Side-chain chemistry of a minibinder against a Rhodospirillales thioesterase

An exposed β-strand poses a particular chemical problem. Its backbone offers hydrogen bonds to almost any partner strand, so recognition must also draw on the surrounding side chains, and burying the polar ones costs them their contact with water. The site considered here, on a thioesterase from Rhodospirillales, is such a strand, set among both nonpolar and charged residues. The binder is a 93-residue miniprotein. No design described here has been made or assayed; all structures and binding outcomes are computed.

Target sequence: MTHTAKPDLKNPAVYPHWCRETLRYCDTDQQGHINNVAFSVFCETGRTQFLLEPDRPLTPPGTFMVIARLVLDFIGEIHWPGEVRIGTGVTGIGRSSFHLGQGVFVGDRCVAIADSVLVLADQQTRRSTPLPDDLRARVEAMMITVPA

Starting binder sequence: SLYVNALGLRPIPGENFFAEKADDKDEAIEKIAKAAKKGDADKAEDIYEDEFFDGGLALSEKEFEKIAKILTEALIEKNKDRNVIILFVPAPI

Computed backbone of the complex, before any changes:
Amino acid sequence: MTHTAKPDLKNPAVYPHWCRETLRYCDTDQQGHINNVAFSVFCETGRTQFLLEPDRPLTPPGTFMVIARLVLDFIGEIHWPGEVRIGTGVTGIGRSSFHLGQGVFVGDRCVAIADSVLVLADQQTRRSTPLPDDLRARVEAMMITVPA
Amino acid sequence: SLYVNALGLRPIPGENFFAEKADDKDEAIEKIAKAAKKGDADKAEDIYEDEFFDGGLALSEKEFEKIAKILTEALIEKNKDRNVIILFVPAPI
Repeated sequence: MTHTAKPDLKNPAVYPHWCRETLRYCDTDQQGHINNVAFSVFCETGRTQFLLEPDRPLTPPGTFMVIARLVLDFIGEIHWPGEVRIGTGVTGIGRSSFHLGQGVFVGDRCVAIADSVLVLADQQTRRSTPLPDDLRARVEAMMITVPA
Repeated sequence: SLYVNALGLRPIPGENFFAEKADDKDEAIEKIAKAAKKGDADKAEDIYEDEFFDGGLALSEKEFEKIAKILTEALIEKNKDRNVIILFVPAPI
């Protein structure tokens, strides 16, 4: 696995990709806070909008991508109403896998960070398979940057 | 087909993503457990990824559950002063 120095995922300036979600009242708990399950949904929105394009398959035919691990760190509370921003970028690239780093923000205040491992696998052999050159280049282009 | 998981997602129903065939995994699992016992969660995870994702060793469901428990316990200890959720999802192998 090729890693850069670990970026500060709480710093909104590191992310190359952003999306937004409007907070839903149904996600609040009795204390008026957005419940923890909703944070994982925000992260999913960020990953899917970052990775998926309607007319461009992410993976070659006969392969598929799975998330193998998620660590979600809850930093601050979110109160309804409002919206969050989700930053997503690549933090590491292996032979058959890559890491995504994400941050969830209310304005510029970081309320959660996530670290995910995604693995490319062959449908027939059921083994991990190397990232093809074009997919590797796409993932490399989305590496989180360290601000100057 | 493509899918991306997050907390609360599940594998496609009816799919078995675990590889059947045994490689010699006992040494890799022992290295993971040893690193985790020393409190080095990052090293334990690196060994797991290097052997099973990038190295291509196959996992059974029972082996995955054992490794996921070891790694989860190590990550919880590393983050004991933080409020975290840790989720391991089977990679198809």

In the starting model, binder residues N83, I85, L87 and V89 pair with the backbone of target F74, L72, L70 and A68, respectively. From the binder's second helix, E45 forms a salt bridge with target R69, E49 hydrogen-bonds to target H99, F53 rests on a nonpolar patch and D54 meets a target loop. Each candidate mutates the running best, initially the starting design, and all mutated positions belong to the binder.

1. The first candidate combines I to L at position 85 with P to F at position 90. I85 pairs with target L72 and lies against F74, while P90 has no stable contact. The variant's predicted affinity rises above that of the running best, and both mutations are carried forward. In a shifted pose, L85 adds packing against target L72 and F90 reaches target V66, although binder E15 and P92 lose their contacts. Added nonpolar burial is a likely reason, but neither mutation can be credited alone.

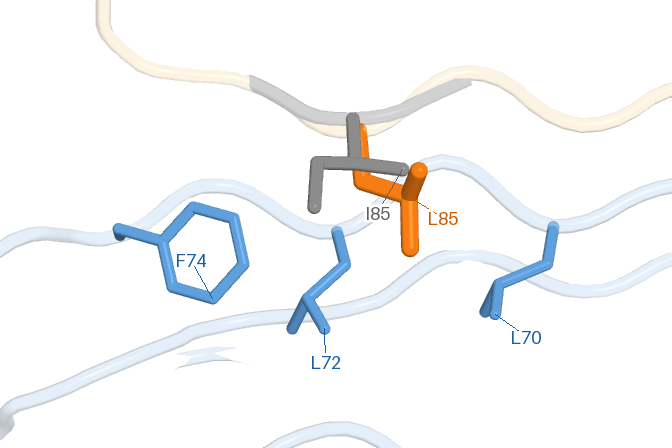
I to L at position 85, with the old side chain gray, the new one orange, and target L70, L72 and F74 blue. Here and below, any dashes link polar atoms that lie close in one sampled model; only those that persist from model to model count as bonds in the text.

2. E to N at position 49 accompanies L to I at position 85. E49 hydrogen-bonds to target H99 and touches V117, and L85 lies against target L72 and F74. For this binder, predicted association is strongly disfavored relative to the running best. No reliable pose emerges. The shorter, neutral asparagine may fail to reach the histidine, though its effect cannot be separated from the reversion at position 85.

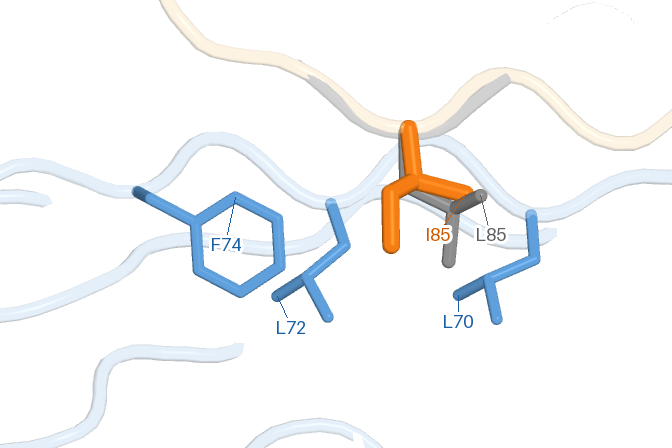
L to I at position 85, beside target L70, L72 and F74.

3. Here the mutations are D to Y at position 46 and D to S at position 54. D46 hydrogen-bonds to target H3, and D54 to the backbone of target M1, R95 and S96. The computed consequence is that binding worsens greatly. The binder cannot be placed with confidence. A carboxylate suits a loop that presents backbone amides, and serine probably cannot replace it, although the bulky tyrosine may also interfere.

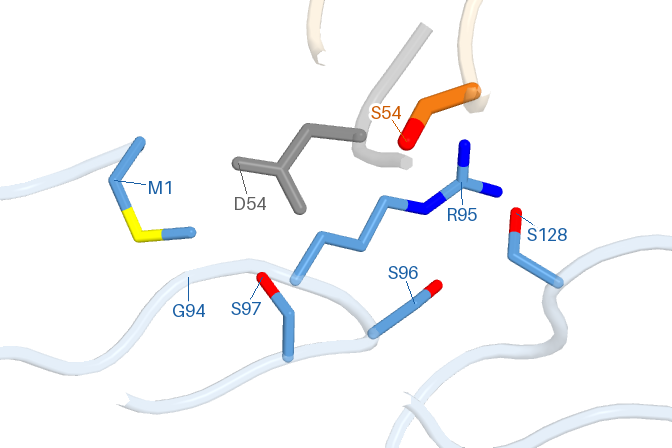
D to S at position 54, laid onto the earlier pose, near target M1, G94, R95, S96 and S97.

4. This candidate carries L to F at position 75 and L to P at position 87. L75 only grazes target R69 and V71, whereas L87 pairs with and rests against target L70. Its modelled affinity sinks far below that of the running best. The bound geometry is uncertain, but proline lacks an amide hydrogen and plausibly disrupts pairing in the middle of the strand.

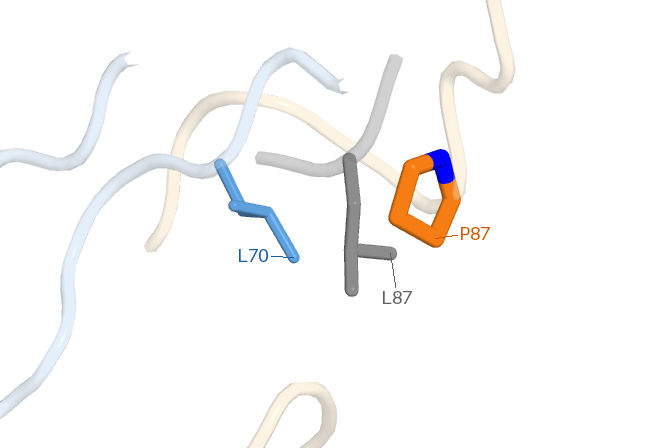
L to P at position 87, opposite target L70.

5. E to I at position 49 is paired with N to R at position 83. E49 engages target H99 and V117, and N83 pairs with target F74. Association is predicted to be heavily disfavored against the running best. I49 touches target M1 and V117 but loses H99, while R83 keeps its pairing and adds a hydrogen bond to target N36. Together with candidate 2, this suggests that the glutamate–histidine interaction matters, although neither isolates it.

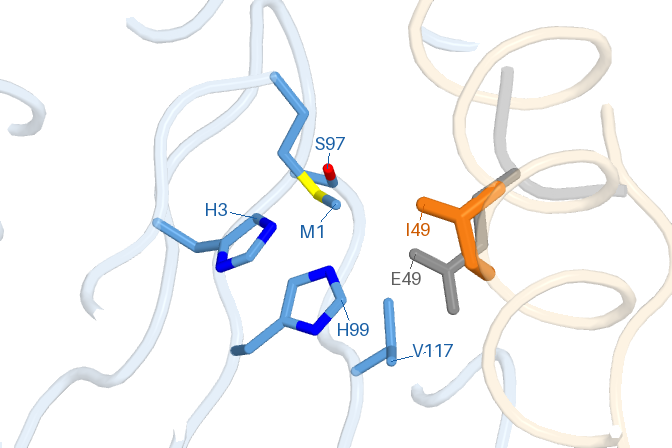
E to I at position 49, among target M1, H99 and V117.

6. The mutations are L to Q at position 87 and V to F at position 89. L87 contacts target L70, and V89 contacts target I67 and A68. Binding is computed to improve, and this candidate becomes the running best. Both positions retain their backbone hydrogen bonds. Q87 gives up packing against target L70, while F89 spreads across target I67, A68, R69 and L70. The broad ring probably more than replaces the leucine's contribution.

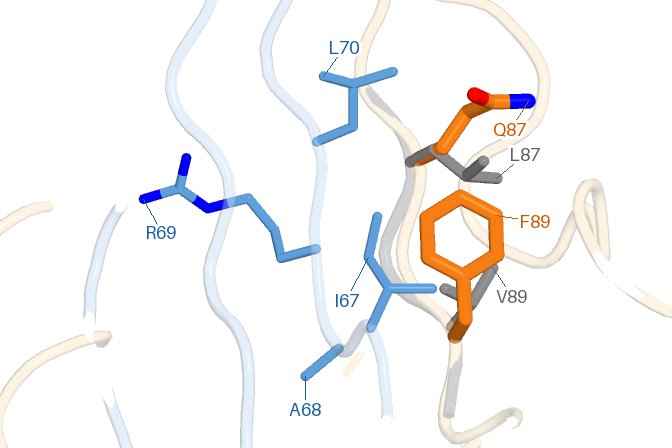
V to F at position 89 and L to Q at position 87, along target I67, A68, R69 and L70.

7. F to N at position 17, D to R at position 46 and F to I at position 89 are made together. F17 touches target F64, D46 now has no persistent partner, and F89 covers target I67 through L70. The variant's expected affinity falls below that of the running best. The pose moves, N17 and R46 make no lasting contact, and I89 misses target R69 and L70. Losing aromatic packing at either site could account for the decline.

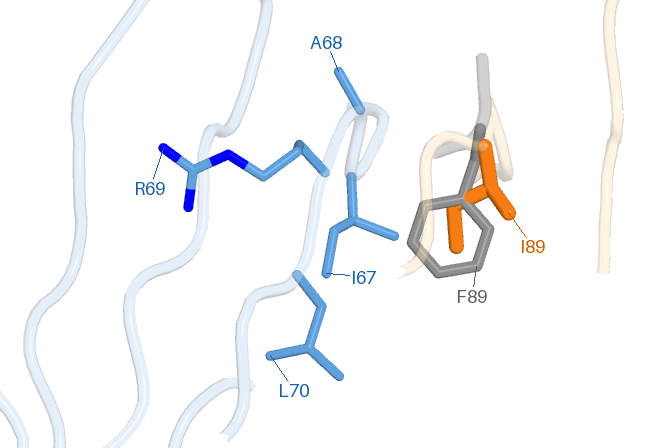
F to I at position 89, beside target I67, A68, R69 and L70.

8. V to Y at position 84 comes with I to V at position 93. V84 rests on target D73, and I93 on target L51, M65 and I67. For the binder carrying both, modelled association is much less favored than for the running best. Y84 still touches target D73, while V93 exchanges target L51 for V66. Binder E49 also loses target V117, but these modest changes do not explain so large a decline.

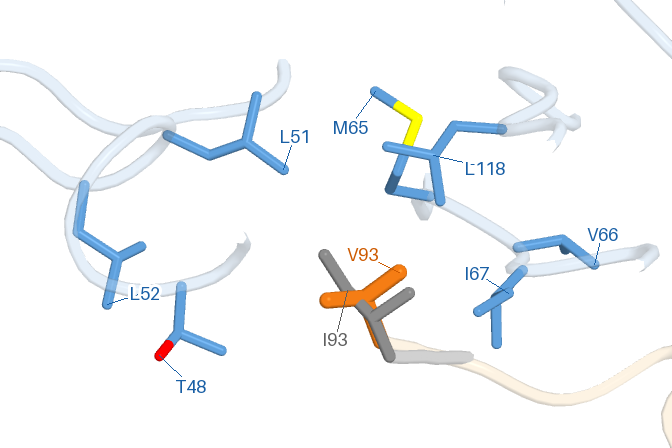
I to V at position 93, near target L51, M65, V66 and I67.

9. This candidate has E to G at position 45 and V to M at position 84. E45 forms the salt bridge with target R69, and V84 touches target D73. The predicted result is that binding worsens sharply. G45 scarcely reaches the arginine, M84 keeps its contact, and the pose shifts, separating binder F17 from target F64. Glycine removes a charge and may loosen the helix, which a new bridge from binder E49 to target R69 apparently cannot offset.

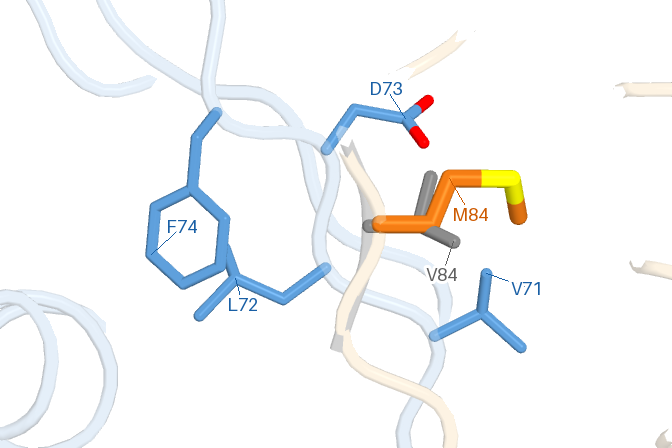
V to M at position 84, alongside target V71, L72, D73 and F74.

10. E to S at position 63 joins V to T at position 84 and F to I at position 89. E63 has no regular partner, V84 touches target D73, and F89 spans target I67 through L70. Predicted affinity drops below that of the running best. T84 gains a hydrogen bond to target D73, but I89 again misses target R69 and L70. The resemblance to candidate 7 implicates the missing ring.

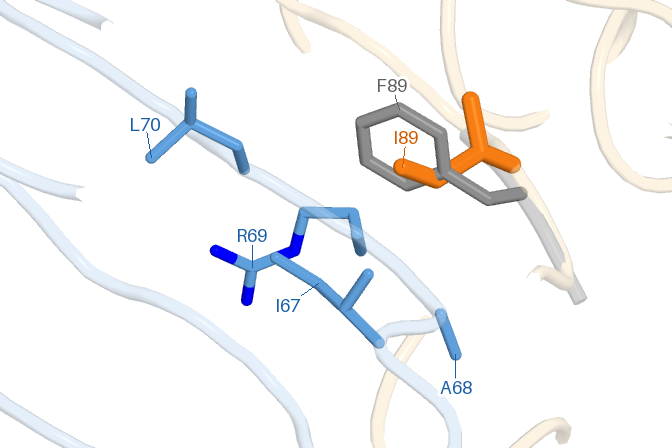
F to I at position 89, facing target I67, A68, R69 and L70.

11. Adjacent helix residues change, E to W at position 45 and D to A at position 46. E45 pairs with the charge of target R69, while D46 is unengaged. Computed association is strongly disfavored relative to the running best. W45 lies against target A68, R69 and V117, but the salt bridge is gone and binder E49 loses target V117. As in candidate 9, the arginine appears better served by an opposite charge.

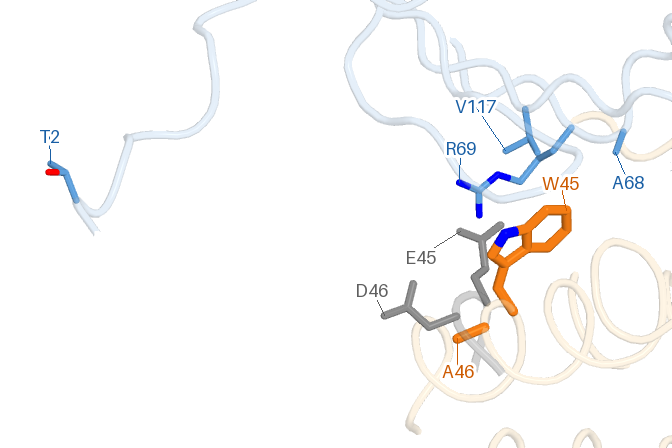
E to W at position 45 and D to A at position 46, with target T2, A68, R69 and V117.

12. The mutations are L to I at position 75, Q to D at position 87 and F to T at position 90. L75 brushes target V71, Q87 pairs with target L70, and F90 covers target V66. Binding is predicted to become far worse. No dependable pose results. Placing a charge opposite a leucine, using a poor strand former such as aspartate, and removing the ring are all plausible costs.

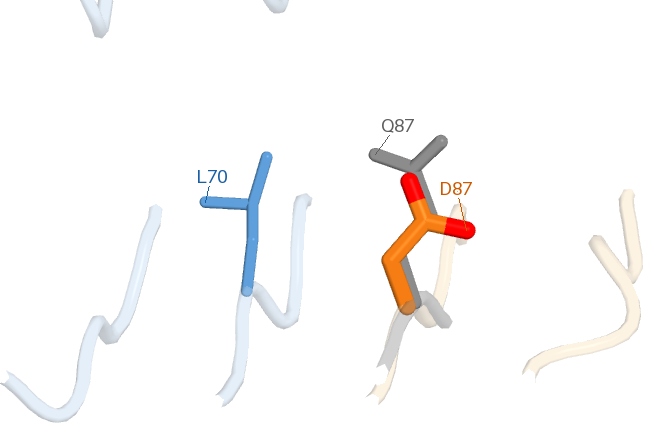
Q to D at position 87, opposite target L70.

13. V to A at position 84 is combined with F to A at position 89. V84 contacts target D73, and F89 the target stretch from I67 to L70. The variant's modelled affinity lies far below that of the running best. Its placement is unresolved, but methyl groups presumably leave much of this surface uncovered, in keeping with the milder losses in candidates with I89.

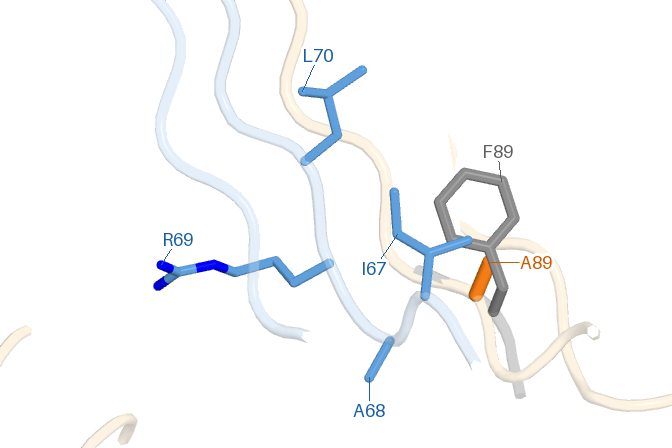
F to A at position 89, next to target I67, A68, R69 and L70.

14. This candidate introduces S to T at position 1, L to P at position 7 and N to P at position 83. Only N83 steadily contacts the target, at F74. Predicted association is favored over the running best, and all three mutations are kept. P83 retains the packing and backbone hydrogen bond, necessarily through its carbonyl. Binder F17 gains target A121 and Q123, and binder F90 gains target V119. The prolines may stiffen their loops in a useful conformation, though no mutation is isolated.

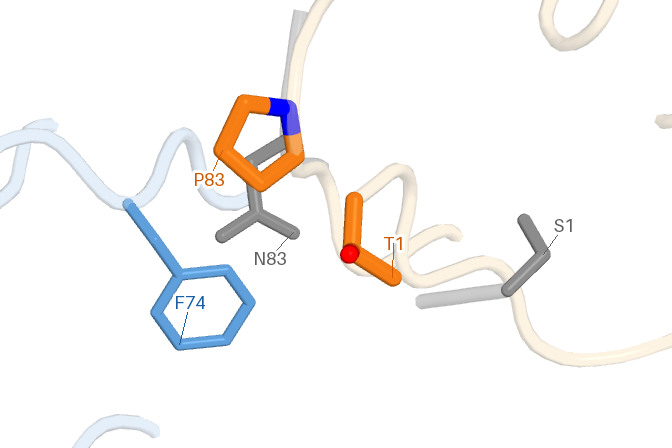
N to P at position 83 and S to T at position 1, with target F74.

15. D to R at position 23 accompanies D to A at position 50. D23 forms a salt bridge with target R127, whereas D50 has no consistent partner. In the prediction, binding worsens greatly. Neither new residue engages the target, and the pose shifts, with binder F17 losing target F64, A121 and Q123. Turning an attraction to the arginine into a repulsion is a likely cause.

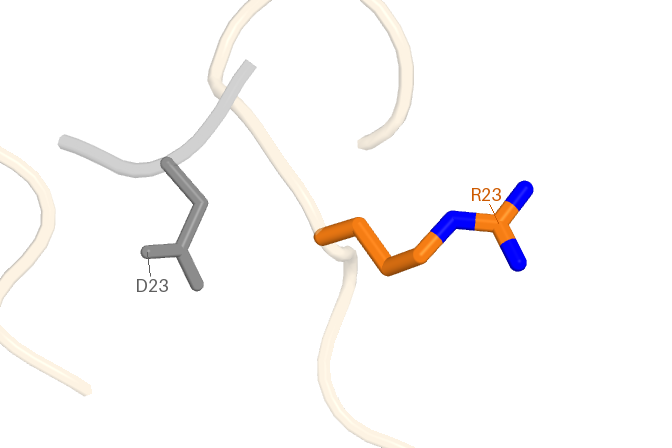
D to R at position 23, with the old binder laid onto the new pose and no target residue near enough to draw.

16. I to L at position 12, F to Q at position 53 and L to Q at position 75 are combined. I12 skims target S40, V41 and E44, F53 sits on target A68, V117 and V119, and L75 grazes target V71. Expected affinity sinks far below that of the running best. No trustworthy pose is found. Glutamine probably suits the nonpolar patch poorly, and at position 75 it may also disturb the binder's fold.

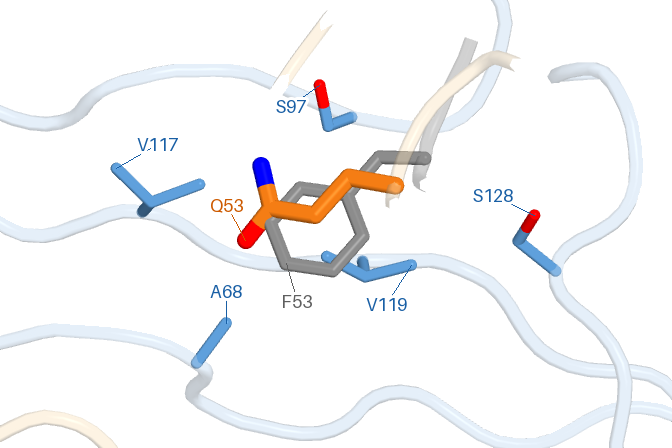
F to Q at position 53, near target A68, V117, V119 and S128.

17. D to E at position 50 is made with K to E at position 69. Neither original residue maintains contact with the target. For this binder, computed association is disfavored relative to the running best. The glutamates are equally unengaged, so the contacts do not explain the result.

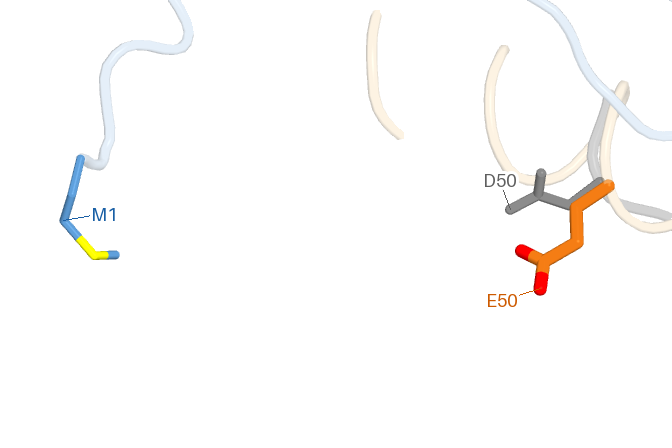
D to E at position 50, near target M1.

18. The mutations are D to Y at position 54, L to D at position 85 and A to Y at position 91. D54 hydrogen-bonds to target R95, S96 and S97, L85 lies against target L72 and F74, and A91 pairs with target I67. Predicted binding deteriorates severely. The model settles on no clear pose. Lost loop hydrogen bonds, a charge against nonpolar side chains and crowding by tyrosine could each contribute.

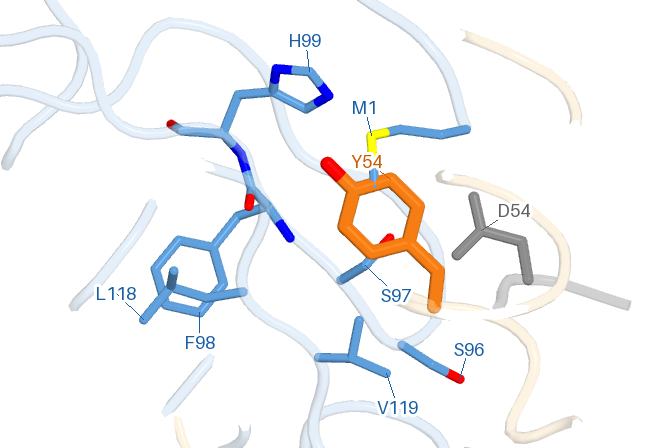
D to Y at position 54, laid onto the earlier pose, near target S96, S97, F98 and H99.

The best design overall is candidate 14, which also inherits the mutations of candidates 1 and 6. It differs from the start at T1, P7, P83, L85, Q87, F89 and F90, and is predicted to bind far better, with a confidently modelled interface.

Final binder sequence: TLYVNAPGLRPIPGENFFAEKADDKDEAIEKIAKAAKKGDADKAEDIYEDEFFDGGLALSEKEFEKIAKILTEALIEKNKDRPVLIQFFFAPI

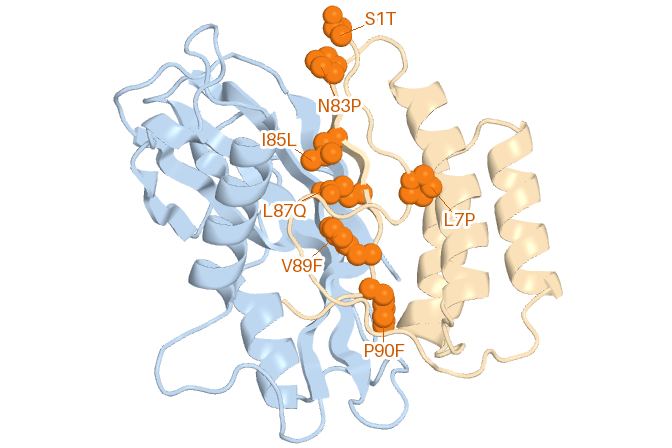
The final complex, with the target pale blue, the binder pale orange and side chains that differ from the start as orange spheres.

The predictions favor a binder whose positions 83 to 93 pair with the target backbone from F74 to M65 and cover the adjoining nonpolar surface. The preferred combination places leucine at 85 against target L72 and F74, phenylalanine at 89 across target I67 to L70, and phenylalanine at 90 on target V66 and V119, while retaining binder V84 and I93. Glutamine is accommodated at position 87, and proline just before the strand at 83.

Beyond the strand, the models favor aromatic rings at binder position 53, on target A68, V117 and V119, and at 17, near target F64. They also favor carboxylates at binder positions 23, 45, 49 and 54, facing target R127, R69, H99 and the G94 to S97 segment, respectively. They disfavor designs that remove these acids or rings, or that put proline or aspartate within the pairing strand. Because every candidate changes several residues, these preferences are inferences, best supported where different candidates agree, as at positions 45, 49, 54 and 89.